A lone tryptophan is the only aromatic residue in this binding site on a YecA family protein from Paraglaciecola. It sits just past a proline-containing loop, beside a helix whose surface runs from acidic side chains to methionine and leucines. The binder is a 69-residue miniprotein with three helices. All structures and outcomes here are computational predictions, and none has been measured experimentally.

Target sequence: MQKFESSTHDSLNSLCESEELSGVLHPYAFIQGIIFAVAAAPEIPMPETWLPWAIKTNNQLTSTEQADNLTDILMKLLQLQLKSMSEEKIHLPIGITFNQDGHKQSSVALWCQGMLFGHSQLESVWQHAWHKMQLSDKEQMQQLQKDLSHCLYMFTTFADIPLAIKQAEERGNDQLFNILPKIFFIVPTNPKNLCRTVWPIGRLFTQSV

Starting binder: MRKLSLEEARKLIVLFLLNEEVRENYEDYVAYLEEMKKNAKTEEDRKDLERIIKRFKRHYKLYREIYEN

Co-folded model of the target and the binder:
């Protein structure tokens, strides 16, 4: 199981690093963030909606073979993500780790950016889900929205650590840079906790539909 | 369903994932591809269609497991 999942992750990374597609596709970690956002959604978007999100703006594939290879890998990765979530084995993908040294090339930052991008593309899906829950249990909806907002704020922080530090300093907090590594390793910011919070919220809506 | 060339049949693998009409008519496309295979004039075409059908069915299985279960 671990070996099979590693092989599929390696296949995506190879496409993203290939000379032919490295300028066309988002980075590996970014695409994995997109896949997480799709898997966590209250309603999983149809493949024709989300599969193109792997391609950078104003780019396109040039052959049927490229499209076949990419879509096959992306669908397999979505299936693996959903299976991992259903088995409560939620982890950041292989090779995605925190690196305080430089957020621009940090795989955690790229993953958070991809997740936030995918989530933003699903705004209408989430709004529809919240509206349906408001009709049945407004208090639970409000608590879940707060939990999701907390998770998204943490993803936003790790997606652009220099900006987060600058904004904290503008509010009078000049210590954020020194505490981020501690937040990431302790709780709730380690990789497992970031993933575990968002998935249960999305699954509540999928099961109730 | 209109006649498909071998090249068009090969594109069905990707179109299953990117085109709702292909997904909604899955059984019709499978039946058409199987008939193309039966009528293939060369062993090369027959093997190509065998591969196409296998991948098309695999995409259907993945889609069903994700979206219909």
């Amino acid at each position: 199981m671990q070996k099979f999942e590693s092989s599929t992750h390696d296949s995506l990374n190879s496409l993203c690093e290939s000379e032919e597609l490295s300028g066309v596709l988002h980075p590996y970690a970014f695409i994995q963030g997109i896949i997480f956002a799709v898997a966590a959604a209250p309603e999983i978007p149809m493949p024709e909606t989300w599969l193109p999100w792997a391609i950078k703006t104003n780019n396109q594939l040039t052959s049927t073979e490229q499209a076949d290879n990419l879509t096959d890998i992306l669908m397999k990765l979505l299936q693996l993500q959903l299976k991992s979530m259903s088995e409560e084995k939620i982890h950041l993908p292989i090779g995605i780790t925190f690196n305080q040294d430089g957020h621009k090339q940090s795989s955690v930052a790229l993953w958070c950016q991809g997740m936030l991008f995918g989530h933003s593309q699903l705004e209408s899906v989430w709004q529809h889900a919240w509206h349906k829950m408001q009709l049945s249990d407004k208090e639970q909806m409000q608590q879940l929205q707060k939990d999701l907002s907390h998770c998204l704020y943490m993803f936003t922080t790790f997606a652009d650590i220099p900006l987060a530090i600058k904004q904290a300093e503008e509010r009078g907090n000049d210590q954020l840079f020194n505490i981020l590594p501690k937040i990431f390793f302790i709780v709730p910011t380690n990789p497992k906790n970031l993933c575990r919070t968002v998935w249960p919220i999305g699954r509540l809506f999928t099961q109730s539909v | 369903m209109r006649k498909l060339s071998l090249e068009e049949a090969r594109k069905l693998i990707v179109l299953f994932l990117l085109n709702e009409e292909v997904r909604e008519n899955y059984e019709d496309y499978v039946a058409y591809l199987e008939e193309m295979k039966k009528n293939a004039k060369t062993e090369e075409d027959r093997k190509d269609l065998e591969r196409i059908i296998k991948r098309f069915k695999r995409h259907y299985k993945l889609y069903r497991e994700i979206y219909e279960n």

At the outset, the binder's first helix lays Val14, Leu17 and Leu18 against the target. Its third helix offers Arg55, Arg58 and His59 to the acidic patch formed by target Asp68 and Asp72, then continues through Ile66 to Tyr67, which reaches the target's Trp50.

## Variant 1: Y29D

Y29D is expected to leave affinity essentially unchanged. Position 29 lies in the binder's second helix, where neither the tyrosine ring nor the short, charged aspartate keeps any contact with the target. The starting design stays in place.

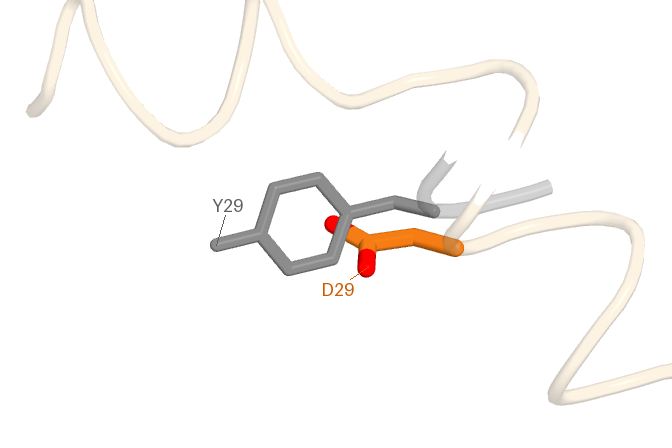
Y29D, with the old side chain gray and the new one orange; target residues, blue in these close-ups, are too distant to appear here. Each close-up shows one of several predicted models, with close polar atoms joined by dashes; the discussion ignores those that don't recur across predictions.

## Variant 2: K54R

Predicted affinity holds steady with K54R. The change keeps a positive charge on the binder's third helix, and although it is next door to the interface residue Arg55, neither lysine nor arginine engages the target consistently. It is not kept.

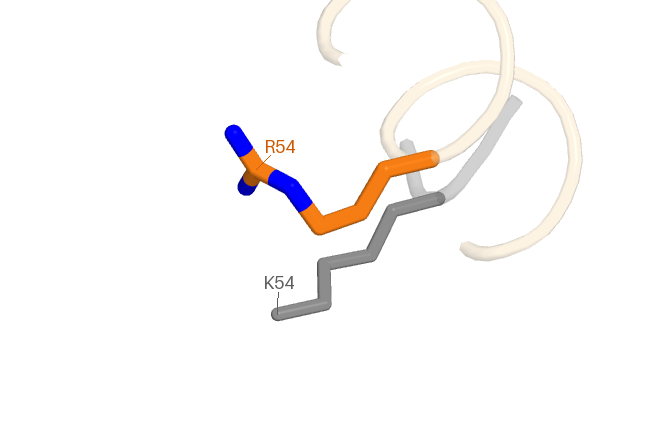
K54R, with no target residue near enough to show.

## Variant 3: L18S

L18S is expected to reduce affinity sharply. Leu18, on the binder's first helix, rests against target Leu51, and with serine there the binder can no longer be placed reliably. A small hydroxyl side chain is probably a poor substitute in a hydrophobic contact between leucines.

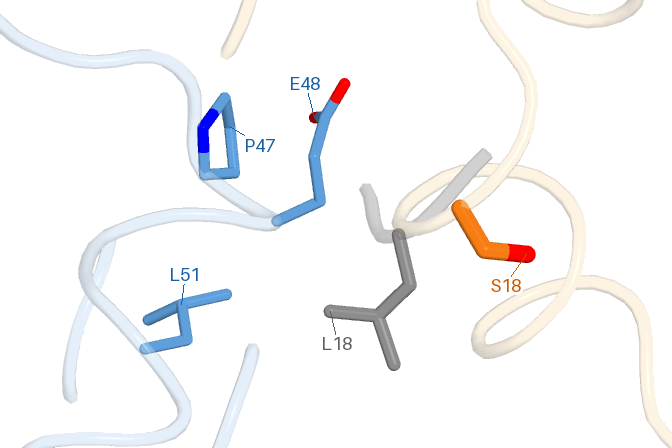
L18S beside target Pro47, Glu48 and Leu51.

## Variant 4: S5T+E68V

Together, S5T+E68V make no appreciable difference to expected affinity. Both positions lie in loops near the binder's ends and have no lasting contact with the target before or after. Binder Lys11 newly touches target Thr64, but without evident benefit, and neither change is retained.

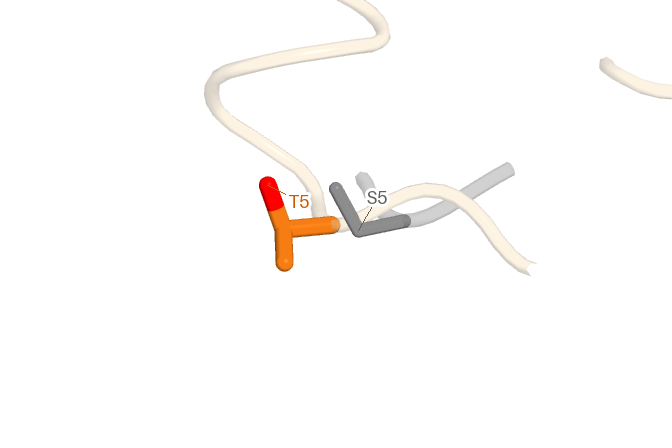
S5T, with no target residue within drawing distance.

## Variant 5: H59Y

A large reduction in affinity is expected from H59Y. The binder's His59 hydrogen-bonds from the third helix to target Asp72, whereas the tyrosine variant has no dependable bound arrangement. Tyrosine can also donate a hydrogen bond, but its hydroxyl lies farther from the backbone, which may spoil the fit.

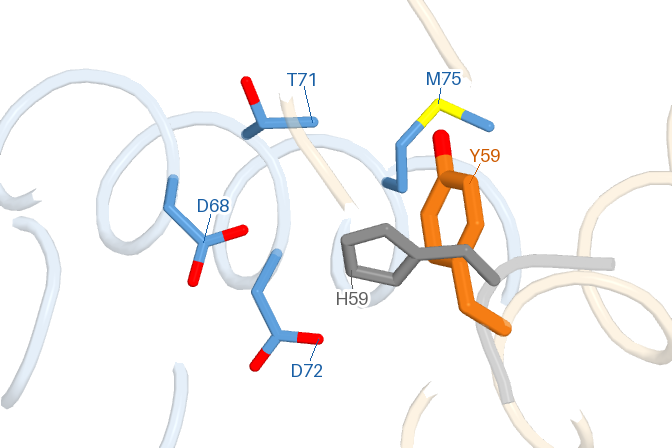
H59Y among target Asp68, Thr71, Asp72 and Met75.

## Variant 6: Y67L

Y67L is expected to reduce affinity greatly. The binder's Tyr67 lies along the target stretch from Ile44 to Pro47 and hydrogen-bonds to both the Pro45 backbone and Trp50. Leucine keeps the hydrophobic character but has neither the broad ring nor the hydroxyl. The variant's placement is uncertain, and we cannot tell which loss matters more.

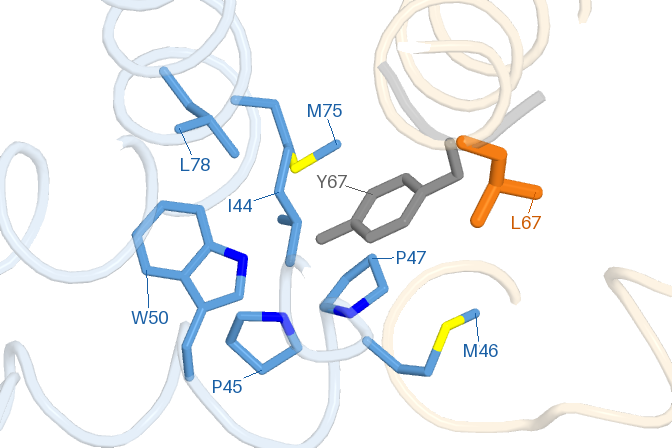
Y67L overlaid on the earlier design's pose, with target residues including Ile44, Pro45, Met46, Pro47 and Trp50.

## Variant 7: R23D+E65M

The pair R23D+E65M is expected to reduce affinity severely. Binder Arg23, on the second helix, forms a salt bridge with target Glu48, while binder Glu65, on the third, hydrogen-bonds to target Gln79. Aspartate would set one acid against another, and methionine would give up the polar contact. Either could be costly, but the changes come together and yield no trustworthy complex to inspect.

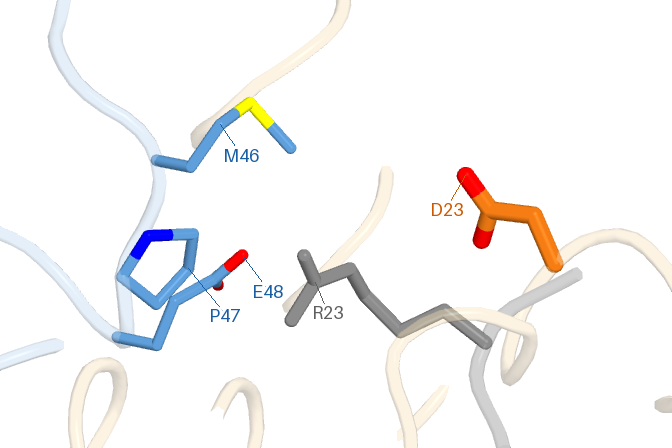
R23D superimposed on the earlier design's pose, near target Met46, Pro47 and Glu48.

## Variant 8: I13P+Y29D

I13P+Y29D is expected to enhance affinity, and both changes go forward in the best design so far. On the binder's first helix, Pro13 only grazes target Asp68, as isoleucine did, and position 29 still makes no regular contact. The differences appear elsewhere: binder Arg55 settles against target Asp68 and Asp72, binder His59 sits more snugly against Asp72, and binder Arg58 is no longer near the positive charge of target Lys76.

Y29D alone was neutral, which points to the proline or to the combination. Proline constrains the backbone and can bend a helix, so a small adjustment in how the binder sits is plausible, though unproven.

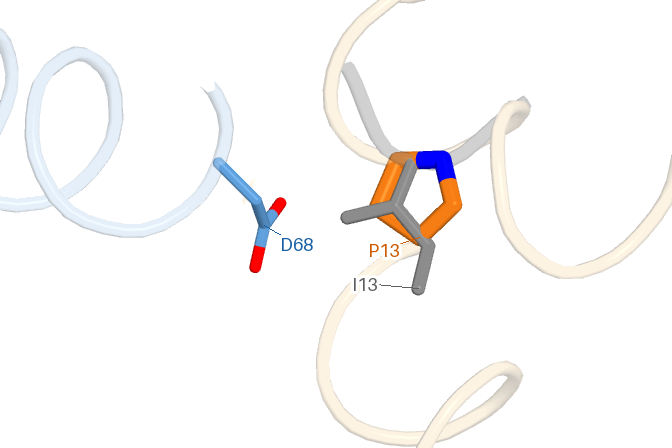
I13P next to target Asp68.

## Variant 9: I66F

With I66F, expected affinity falls far below that of the best design so far. Binder Ile66 nestles among target Ile44, Leu78, Gln79 and Leu82. Phenylalanine trades Ile44 for Met75, and the binder's nearby Leu62 loses touch with target Lys76. Both side chains are hydrophobic, so the trouble is probably shape, with the flat ring fitting this hollow less well than branched isoleucine.

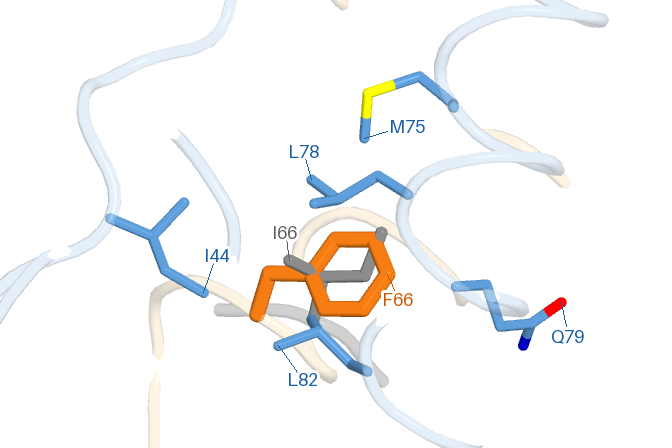
I66F surrounded by target Ile44, Met75, Leu78, Gln79 and Leu82.

## Variant 10: H59Y with Pro13 and Asp29

Made on the design carrying I13P+Y29D, H59Y is again expected to reduce affinity sharply. This time the contacts can be read: the tyrosine hydrogen-bonds to the side chain and backbone of target Asp68, abandoning histidine's bond to Asp72. The binder also loses close packing between its Arg55 and target Asp72 and between its Leu62 and target Lys76, while its Arg58 returns to the vicinity of that lysine. The new hydrogen bonds apparently do not repay the disruption.

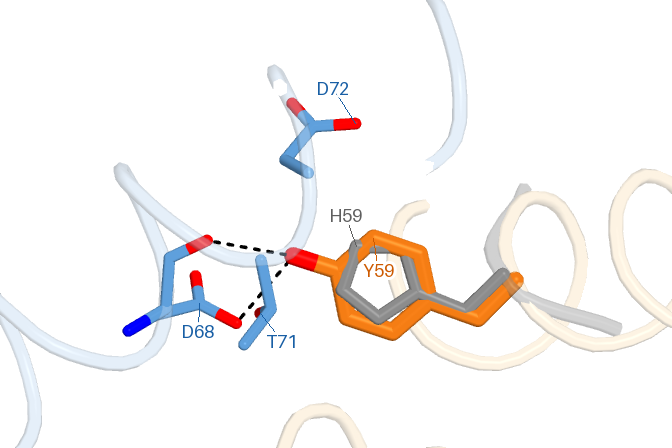
H59Y facing target Asp68, Thr71 and Asp72.

## Variant 11: L17Q

L17Q brings a steep reduction in expected affinity. From the binder's first helix, Leu17 covers target Thr71 and Met75, and its backbone hydrogen-bonds to that of target Glu48. With glutamine, no convincing docked position emerges. The backbone groups are still available, so the likelier problem is burying a polar amide against a largely nonpolar surface.

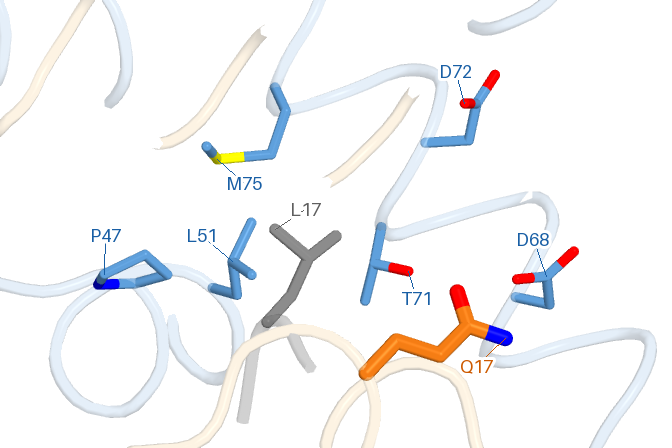
L17Q laid over the earlier design's pose, with target residues including Pro47, Leu51, Thr71 and Met75.

## Variant 12: H59E

H59E is expected to reduce affinity by a wide margin. Glutamate still touches target Asp72, but the hydrogen bond is gone and a negative charge now sits close to both Asp68 and Asp72. Repulsion is the natural explanation. In addition, binder Arg55 fits less closely against Asp72, and binder Arg58 again approaches target Lys76.

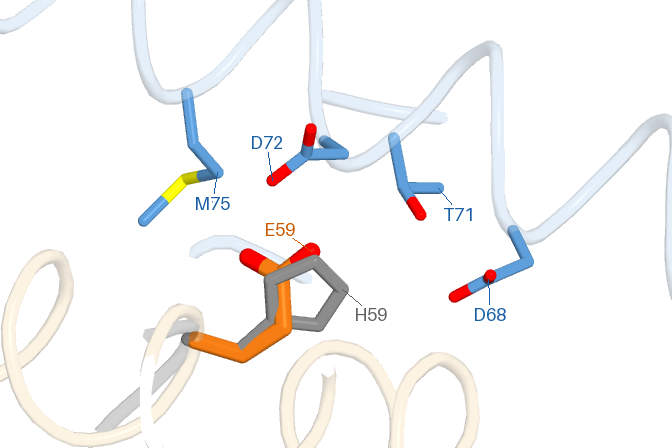
H59E alongside target Asp68, Thr71, Asp72 and Met75.

## Variant 13: E65S

E65S is expected to enhance affinity, and it joins I13P+Y29D in the best design so far. Serine preserves the hydrogen bond from the binder's third helix to target Gln79, while the neighbouring binder residue Ile66 adds target Met75 to its contacts. Making the same bond with a shorter, uncharged side chain may let this end of the helix lie closer to the hydrophobic surface.

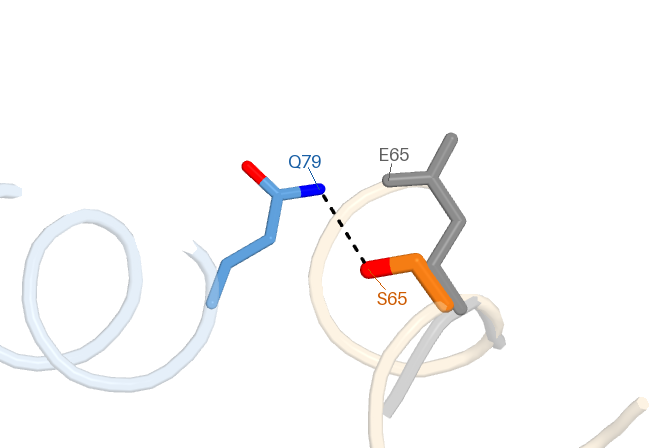
E65S opposite target Gln79.

## Variant 14: R55Y

R55Y is expected to reduce affinity, plainly though not drastically. Tyrosine lies against target Asp68, Asn69 and Asp72 but cannot reproduce the arginine's salt bridges to the aspartates. Other contacts shuffle: binder Leu17 takes over target Leu51 from Leu18, for example, and binder Arg58 loosens against Asp72. Covering the acidic patch seems to be worth less than complementing its charge.

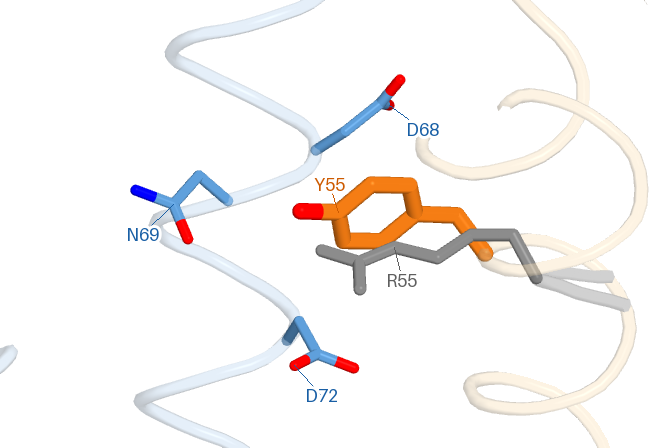
R55Y against target Asp68, Asn69 and Asp72.

## Variant 15: L18F+H59Y

For L18F+H59Y, the expectation is greatly reduced affinity. Phenylalanine loses the leucine's contact with target Leu51 and finds no stable replacement, while the tyrosine leaves target Asp72 for Thr71 and Met75. Binder Leu17 gives up those same residues, and binder Leu15 now meets target Pro47, suggesting that the first helix has shifted. Since H59Y is already damaging alone, the phenylalanine's own cost is unknown.

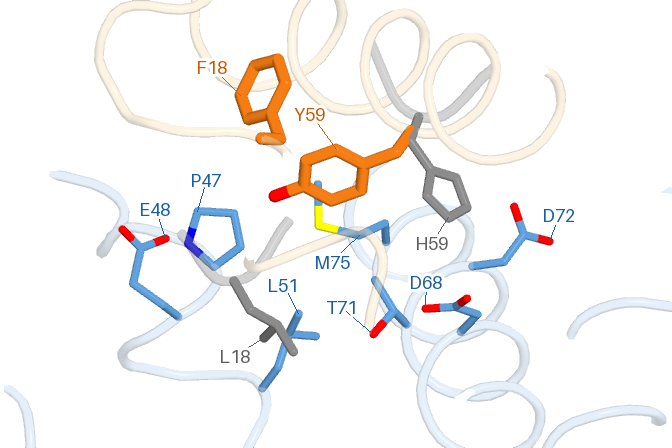
L18F+H59Y with target Pro47, Glu48, Leu51, Asp68, Thr71, Asp72 and Met75.

## Variant 16: I66L

I66L is expected to reduce affinity strongly. Leucine keeps target Met75, Leu78 and Gln79 but no longer reaches Ile44 or Leu82. It has the same atoms as isoleucine, branched one carbon farther out, so the result suggests a strict demand on shape. Phenylalanine also lost target Ile44, hinting that this position needs to bridge the target's loop and helix.

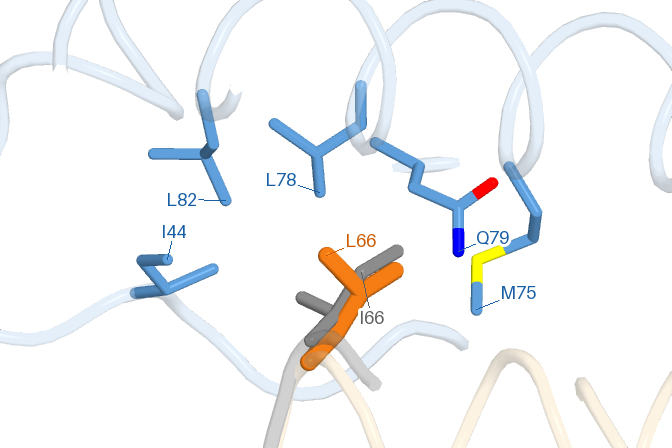
I66L amid target Ile44, Met75, Leu78, Gln79 and Leu82.

## Variant 17: L62W+I66K

Combining L62W+I66K is expected to reduce affinity heavily. Binder Leu62 normally leans on target Lys76 and Gln79, one helical turn from the hollow that Ile66 fills. The variant cannot be positioned with any assurance. Lysine would bring a charge into hydrophobic surroundings and tryptophan might crowd the interface, but their effects cannot be separated.

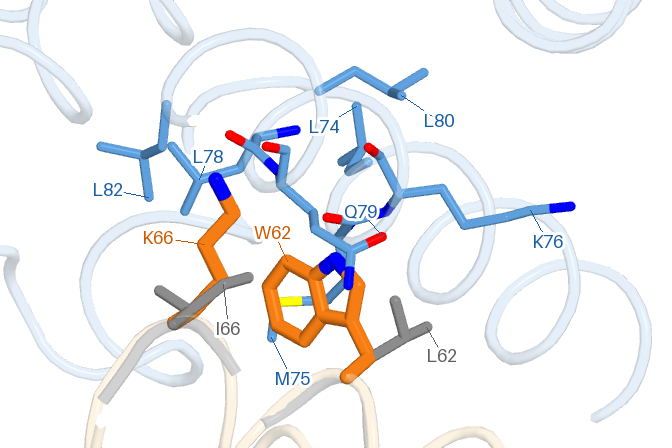
L62W+I66K placed on the earlier design's pose, with target residues including Met75, Lys76, Leu78, Gln79 and Leu82.

## Variant 18: L17I+R55A

Expected affinity is much reduced by L17I+R55A. Isoleucine retains target Thr71 and Met75 and adds Pro47. Alanine, however, only brushes target Asp68, so the salt bridges from position 55 disappear, and binder His59 also loses its hold on target Asp72. The visible damage centres on the acidic patch, although neither change is tested alone and the isoleucine may contribute.

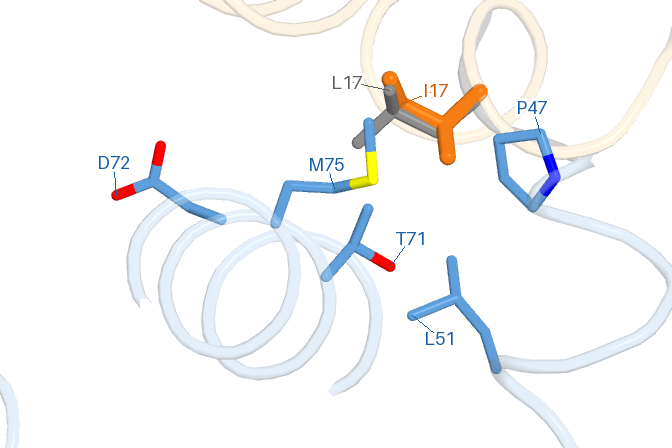
L17I near target Pro47, Leu51, Thr71, Asp72 and Met75.

## The resulting design

The best design overall carries I13P+Y29D+E65S. It is expected to have much higher affinity than the starting binder, and its interface is modelled with confidence.

Final binder: MRKLSLEEARKLPVLFLLNEEVRENYEDDVAYLEEMKKNAKTEEDRKDLERIIKRFKRHYKLYRSIYEN

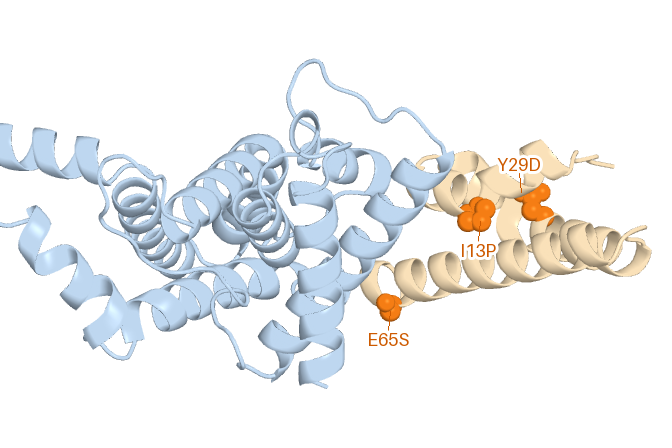
The final complex, with the target pale blue, the binder pale orange and the side chains changed by I13P+Y29D+E65S as orange spheres.

## What this target wants

The predictions favor a binder that answers target Asp68 and Asp72 with positive charge and a compact hydrogen-bonding partner, here Arg55, Arg58 and His59. Farther along the binder's third helix, they favor isoleucine at 66, spanning target Ile44 and the helix surface from Met75 to Leu82, and tyrosine at 67, bonding to the target's Pro45 backbone and Trp50. On the first helix, leucines at 17 and 18 suit target Thr71, Met75 and Leu51. Binder Arg23 pairs with target Glu48, though its separate value is untested.

The predicted gains come from the margins of this core: a small polar serine at binder position 65, and proline at 13 together with aspartate at 29. The models argue against polar replacements at binder positions 17 and 18, loss of the charge at 55, tyrosine or an acid at 59, and leucine at 67. At 66, even leucine and phenylalanine are disfavored, so the side chain appears to need isoleucine's shape as well as its hydrophobicity.